Minibinder variants against Streptococcus pyogenes uracil-DNA glycosylase

A site made largely of loops, with nonpolar, polar and basic groups side by side, poses an awkward chemical problem: a binder has to fit an irregular surface and make up for the water it strips from each polar group. Here that site lay on uracil-DNA glycosylase from Streptococcus pyogenes serotype M3, and the binder was a 73-residue helical miniprotein. All structures and effects on binding below are a structure prediction model's presumably reasonable guesses, and none was measured.

Target sequence: MAHSIWHEKIKSFLPEHYYGRINHFLDEAYASGLVYPQRENVFKALQVTPLEETKVLILGQDPYHGPKQAQGLSFSVPEEISAPPSLINILKELADDIGPRDHHDLSTWASQGVLLLNACLTVPAGQANGHAGLIWEPFTDAVIKVLNEKDSPVVFILWGAYARKKKAFITNPKHHIIESPHPSPLSSYRGFFGSKPFSRTNAILEKEGMTGVDWLK

Starting binder: MLTEEERKDFLVKAFAEAVKGKGIKDPDAILKYVLDKVRAEAKRRGDDEERYLRKFAEKMDLDDEEMERLVRQ

A model of the two together, with the target as the first chain:
């Protein structure tokens, strides 16, 4: 649908034939073993949040590597799946920041213009970061560069040291950066809790004359 | 040395013990508690504390400055 707009814009930041290299990588990875998310969901974030509707980016690192968890949206799991530790902490901060939300599935954020993107879009089962550095980073860096070119303001929510390094691509002064430590239990105590990213995002969007995100939906 | 997954599990348990088991609220005290657990594990194995701290901290989402301070202790 709106995927062709993403496709054209991203292509301009990639080496020639890079989509062919991605397709070859995917063919080999999914044929050689169990890989998450299911192949049809690899590009789900870009499919459900069109470029023209995108007003917030939440950047994760790679998909959940456990069975039935990864669905193609960063941090999100299907409603019937127990929330992983980082998602538990995201929902705890949301509760303190705006109000409680019982849903594990973050699709309603995506439908409101929150791009829930991972920097690496696939992971071998049980092997966190197993596809890191192989094919994805030029592609997902290109996504960030496409967002940086937008004329309308975008709020970039960058959790953790890995995501915060992507500030280098966010040079357009109309955009806003909200950063904190990662929501993981191993880092959240150092300033993720209390960072209030949800209300701060809405304050920025409102100041820019844009509709905020209903984070509780 | 524990595997990457075993180090992650170790840290998750140590943070949970500090926060939920001991009720520690102060971020620096939580970090100290967890680091003391990592140092104790290095000692139990007869291994270098700095090496253990560096390997375990890979999962703690520290920037370069924070990592330097951690190791310096």
């Amino acid at each position: 649908m709106a995927h062709s707009i993403w496709h054209e814009k991203i292509k301009s930041f990639l080496p020639e034939h890079y989509y062919g290299r991605i397709n070859h990588f995917l063919d080999e990875a999914y044929a050689s073993g169990l890989v998450y998310p299911q192949r049809e969901n690899v590009f789900k974030a870009l499919q459900v949040t069109p470029l023209e509707e995108t007003k917030v980016l939440i950047l994760g690192q790679d998909p959940y590597h456990g069975p039935k968890q990864a669905q193609g949206l960063s941090f999100s799991v299907p409603e019937e799946i127990s929330a992983p530790p980082s998602l538990i902490n995201i929902l705890k901060e949301l509760a303190d920041d705006i109000g409680p939300r019982d849903h594990h599935d973050l699709s309603t954020w995506a439908s409101q213009g929150v791009l829930l993107l991972n920097a690496c879009l696939t992971v071998p089962a049980g092997q966190a970061n197993g596809h890191a550095g192989l094919i994805w980073e030029p592609f997902t860096d290109a996504v960030i560069k496409v967002l940086n070119e937008k004329d309308s303001p975008v709020v970039f929510i960058l959790w953790g040291a890995y995501a915060r390094k992507k500030k280098a691509f966010i040079t357009n002064p109309k955009h806003h950066i909200i950063e904190s430590p990662h929501p993981s239990p191993l880092s959240s105590y150092r300033g993720f809790f209390g960072s209030k990213p949800f209300s701060r995002t809405n304050a920025i969007l409102e100041k820019e004359g844009m509709t905020g995100v209903d984070w509780l939906k | 040395m524990l595997t990457e997954e075993e180090r992650k599990d170790f840290l998750v348990k140590a943070f949970a013990e500090a926060v939920k088991g001991k009720g520690i609220k102060d971020p620096d005290a939580i970090l100290k508690y967890v680091l003391d657990k990592v140092r104790a594990e290095a000692k139990r194995r007869g291994d270098d504390e700095e090496r253990y701290l560096r390997k375990f901290a890979e999962k703690m989402d520290l920037d370069d400055e924070e990592m330097e301070r951690l190791v310096r202790q």

Each variant was made by swapping binder residues in the reference, the best design up to that point, and was compared with it.

1. E5D+F15L+K59L+M60L scored far above the starting design, which could not be placed reliably on the target. Binder Leu15 now rested against target Leu186 and Tyr189, and the backbone of binder Leu60 hydrogen-bonded to target Arg190. Binder Asp5 and Leu59 only grazed target His65 and Leu186, respectively. Leucine plausibly suited this nonpolar patch, but no single swap could be credited. All four were carried forward.

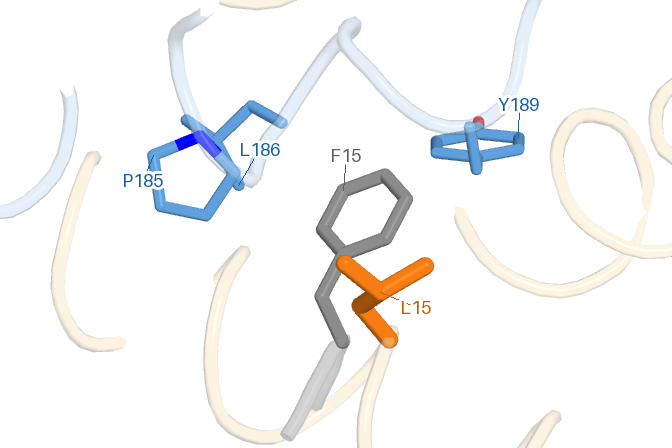
F15L beside target Pro185, Leu186 and Tyr189, with the old side chain gray, the new one orange and target residues blue. Here and below, any dashes link polar atoms that lie close in one sampled model; the text follows the consensus of the predictions, so the two can differ.

2. For P27F+E66D, the predicted effect was negative. Binder Pro27 had nestled against target Tyr189 and Arg190, whereas Phe27 only brushed Tyr189. The shorter Asp66 lost the faint contact of Glu66 with target Arg190. Binder Leu15 came off target Leu186 and Tyr189, and binder Ile30 also left Tyr189, although binder Glu4 and Asp5 gained contacts with target Ala128 and His65. The larger ring may have pushed the binder off the nonpolar patch. Neither swap was kept.

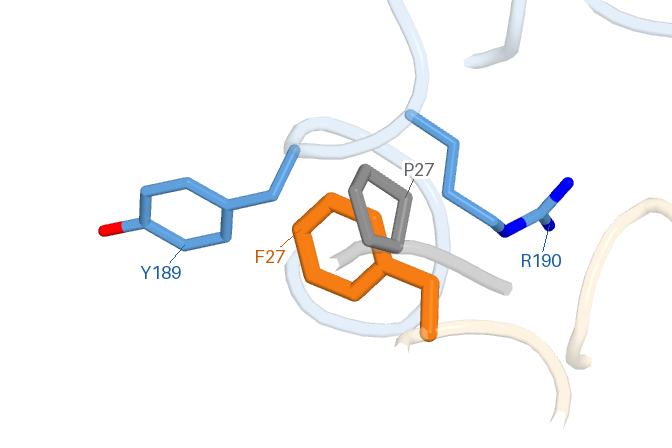
P27F with target Tyr189 and Arg190.

3. D61N was expected to reduce affinity greatly. Asp61, in a binder loop, had fitted against target Gly160, His182 and Ser187 and hydrogen-bonded to the backbone of target Ala161 and His182, while its own backbone bonded to target Arg190. With asparagine, no dependable binding mode emerged. The two side chains are nearly the same size, so the likely cause was loss of the charged carboxylate, a strong acceptor for backbone NH groups. Asp61 stayed.

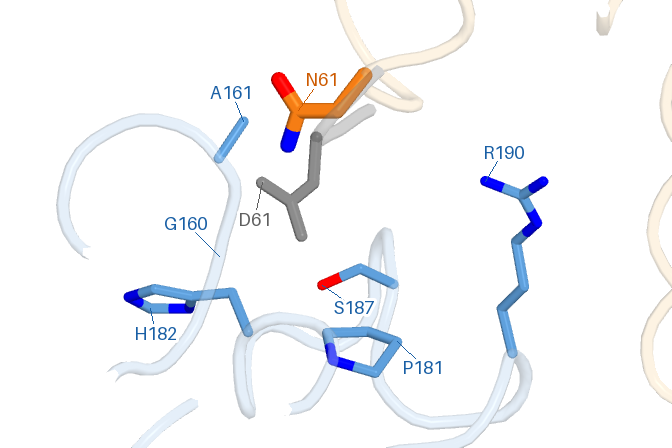
D61N among target Gly160, Ala161, Pro181, His182, Ser187 and Arg190.

4. V19I+E58K was expected to enhance affinity, and both swaps entered the reference. Neither binder position, 19 in helix 1 or 58 in helix 3, touched the target consistently before or after. One swap added a little nonpolar bulk and the other reversed a charge, but the contacts did not explain the gain.

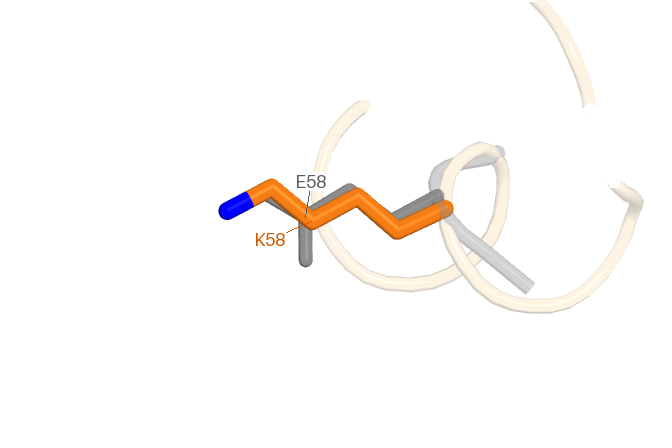
E58K, with no target residue near enough to be drawn.

5. L15V+D61N scored far below the reference and was dropped. The smaller binder Val15 still met target Tyr189 but no longer Leu186. Binder Asn61 lost the aspartate's hydrogen bonds and merely skimmed target Arg190. Elsewhere, binder Leu11 left target Leu186, and binder Glu66 lost the salt bridge it made to target Arg190 in this reference. Binder Val12 and Ile19 picked up target Leu186 and Tyr189, while binder Lys20 approached the like charge of target Lys92. Given variant 3, D61N could account for the fall, leaving the cost of L15V uncertain.

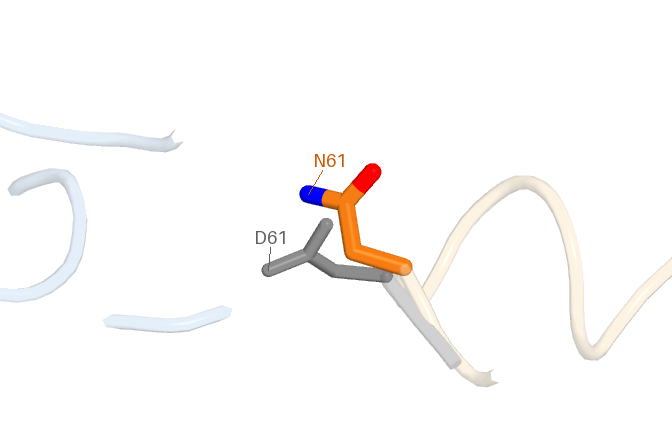
D61N, with the old binder laid onto the new pose and no target residue within drawing range.

6. The predicted effect of L11Y+L15R was strongly negative. Both leucines of binder helix 1 had leaned on target Leu186, with Leu15 also covering target Tyr189, and the variant had no convincing placement. Burying a charged arginine there would probably be costly, and tyrosine may have been too bulky, though the two effects were not separated. The leucines were retained.

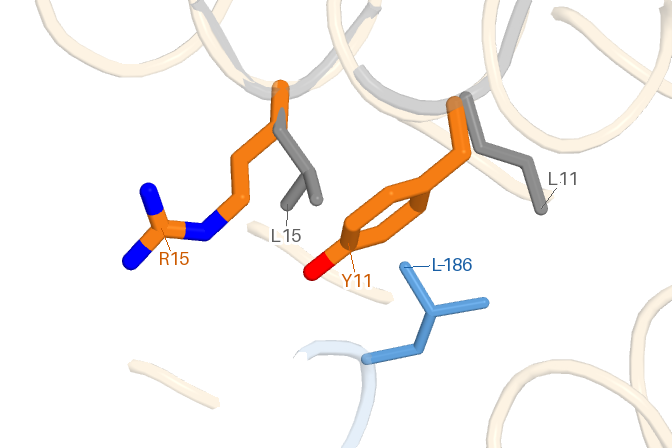
L11Y+L15R near target Leu186, with the old binder laid onto the new pose.

7. K8I+P27T+L60F+E66R was expected to reduce affinity sharply and was set aside. In the reference, binder Lys8 had lightly touched target Leu186 and binder Pro27 had lain against target Tyr189 and Arg190. That arginine had also engaged the binder's Leu60 backbone and Glu66 carboxylate. The variant could not be positioned with confidence. Changing so much around the arginine, including turning an opposite charge into a like one, may have been responsible.

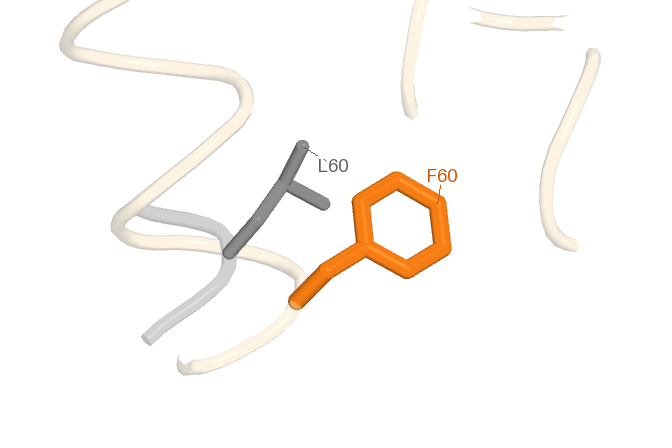
L60F, with the old binder overlaid on the new pose and no target residue close enough to show.

8. E66W scored below the reference, so the glutamate stayed. Glu66, in binder helix 4, had formed a salt bridge with target Arg190, whereas the uncharged tryptophan found no lasting contact. Binder Glu4 gained packing with target Ala128, and binder Asp5 a hydrogen bond to target His65, but these apparently did not make up for the lost charge pair.

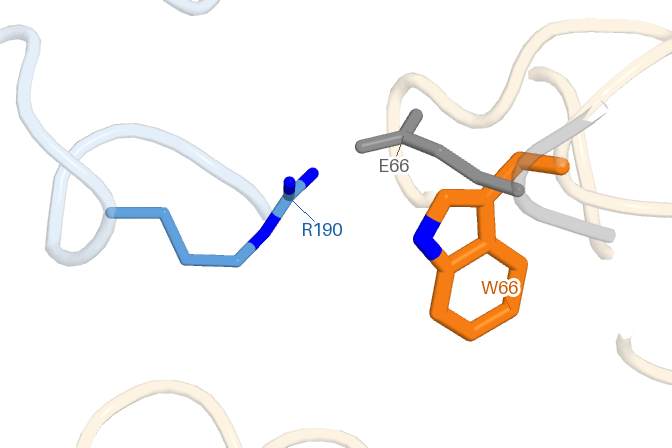
E66W with target Arg190.

9. V12Y had a slightly positive predicted effect and was carried forward. Val12, in binder helix 1, had hardly reached target Leu186, while Tyr12 lay against both that leucine and target Pro185. Aromatic rings often sit well on proline, and the longer side chain probably covered a little more of the nonpolar patch.

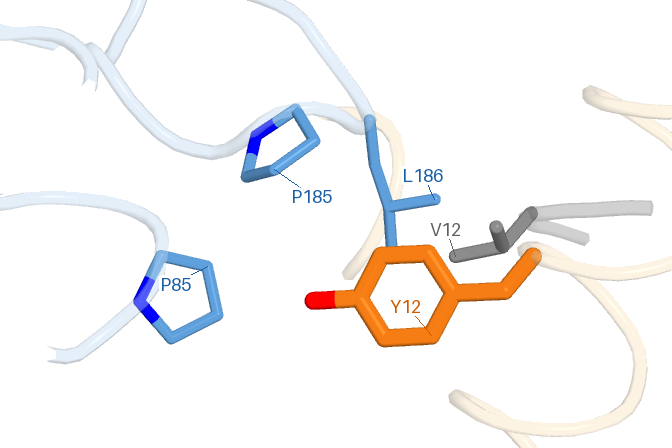
V12Y with target Pro85, Pro185 and Leu186.

10. L60I scored about level with the reference and was not adopted. The hydrogen bond from this position in binder helix 3 to target Arg190 used the binder's backbone, and it survived. Binder Asp5 and Leu15 gained packing with target His65 and Pro185, respectively, while binder Asp61 lost its packing with target His182. An aliphatic side chain of equal size seemed to serve equally well.

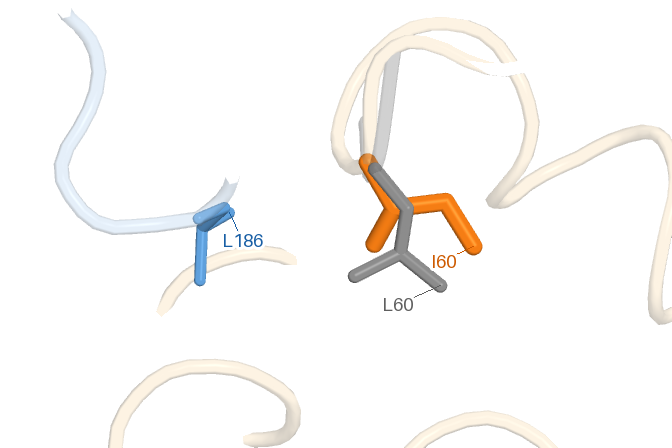
L60I beside target Leu186.

11. E4R was expected to leave affinity essentially unchanged. Glu4, in binder helix 1, had rested on target Ala128 and hydrogen-bonded to target Asn129, and Arg4 kept only the packing. Tolerance of a reversed charge suggested that neither the charge nor that bond mattered much. The reference kept Glu4.

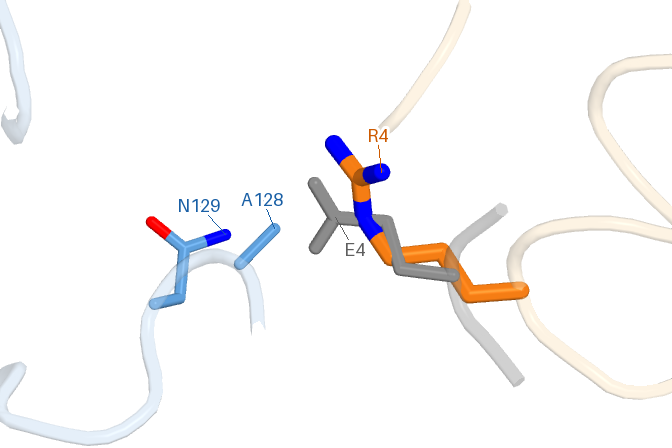
E4R with target Ala128 and Asn129.

12. With L60H, the predicted effect was large and negative, and Leu60 remained. The binder's backbone here had bonded to target Arg190, but the variant yielded no trustworthy complex. Histidine offers the same backbone, so the side chain evidently mattered too. A polar, flat ring may have failed to seat this part of the binder as leucine and isoleucine did.

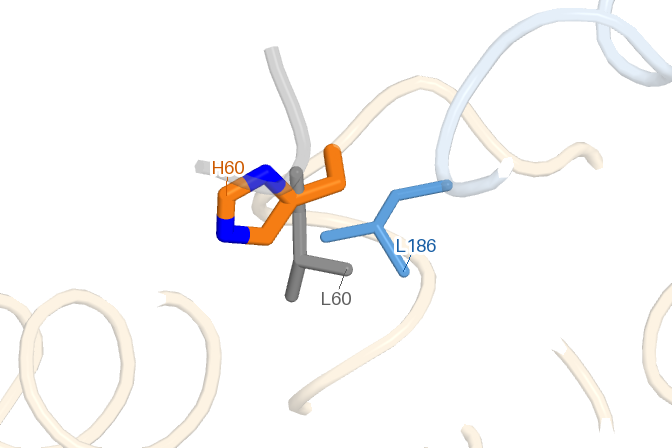
L60H beside target Leu186.

13. L31R+D61Q+D64E+E66W scored far below the reference and was discarded. Binder Asp64 had formed a salt bridge with target Lys165, and binder Asp61 had gripped the target backbone. Binder Leu31 had just reached target Tyr189 and Arg190, and binder Glu66 by now only grazed that arginine. No reliable arrangement was found for the variant. Losing Asp61 was a likely cause, given variant 3, although E66W had also been unfavorable alone.

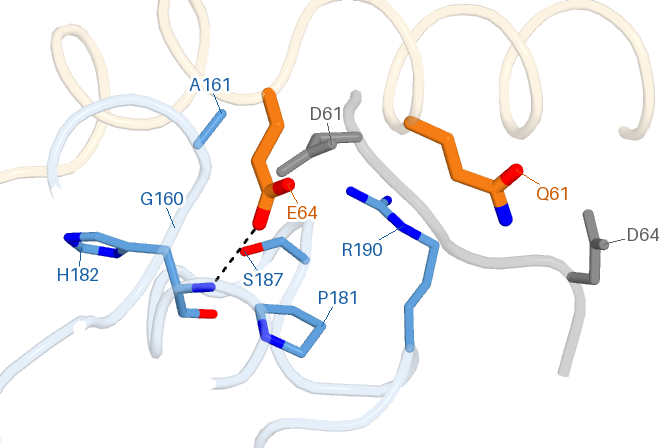
D61Q+D64E with target Gly160, Ala161, Pro181, His182, Ser187 and Arg190, the old binder laid onto the new pose.

14. E4R+R7M+L59K+L60M was expected to reduce affinity by a wide margin and was not kept. The binder sat differently: its Met60 lay against target Leu186, and the backbone bond to target Arg190 was gone. Binder Arg4 lacked the glutamate's contacts with target Ala128 and Asn129, Lys59 lost the leucine's light touch on target Leu186, and position 7 had no regular partner either way. Since E4R alone had been neutral, restoring the starting residues at 59 and 60 was a plausible but unproven cause.

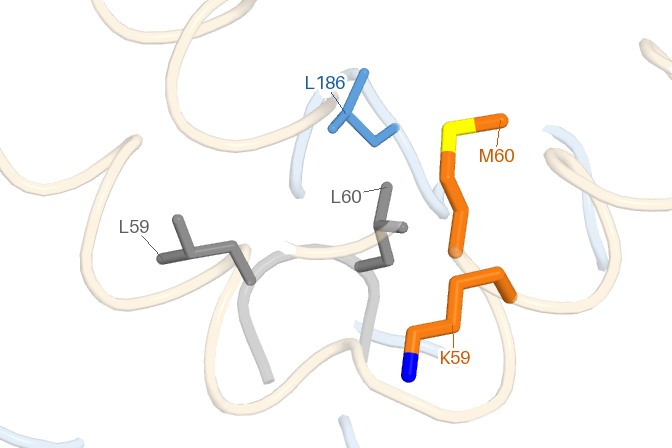
L59K+L60M near target Leu186.

The best design overall was variant 9, carrying E5D+V12Y+F15L+V19I+E58K+K59L+M60L. It scored far above the start, and its interface was predicted with moderate confidence.

Final binder: MLTEDERKDFLYKALAEAIKGKGIKDPDAILKYVLDKVRAEAKRRGDDEERYLRKFAKLLDLDDEEMERLVRQ

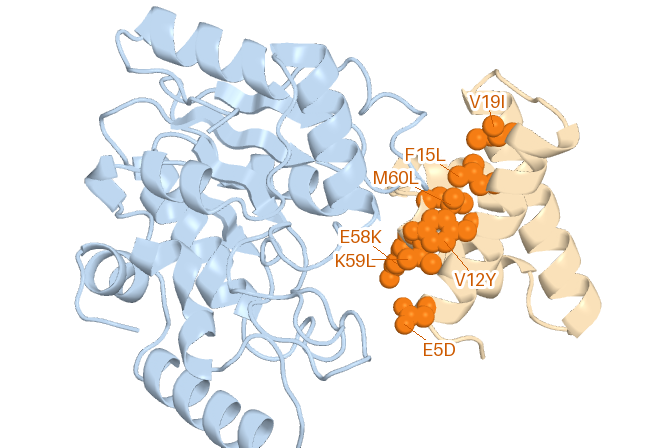
The whole final complex, with the target pale blue, the binder pale orange and side chains that differ from the start as orange spheres.

Against this target, the predictions favored aspartate at binder position 61, bonded to the backbone of target Ala161 and His182, with leucine or isoleucine next to it at 60. They also favored nonpolar cover for target Pro185, Leu186 and Tyr189, supplied by binder Leu11, Leu15, Pro27 and Ile30, with a small gain from Tyr12. Glutamate was preferred to tryptophan at binder position 66, near target Arg190. Binder Asp64 paired with target Lys165 and binder Asp5 with target His65, though neither was tested alone, and position 4 accepted either charge. The clearest things to avoid were asparagine at 61 and histidine at 60, followed, on the weaker evidence of combined swaps, by bulky or charged replacements at 11, 15 and 27.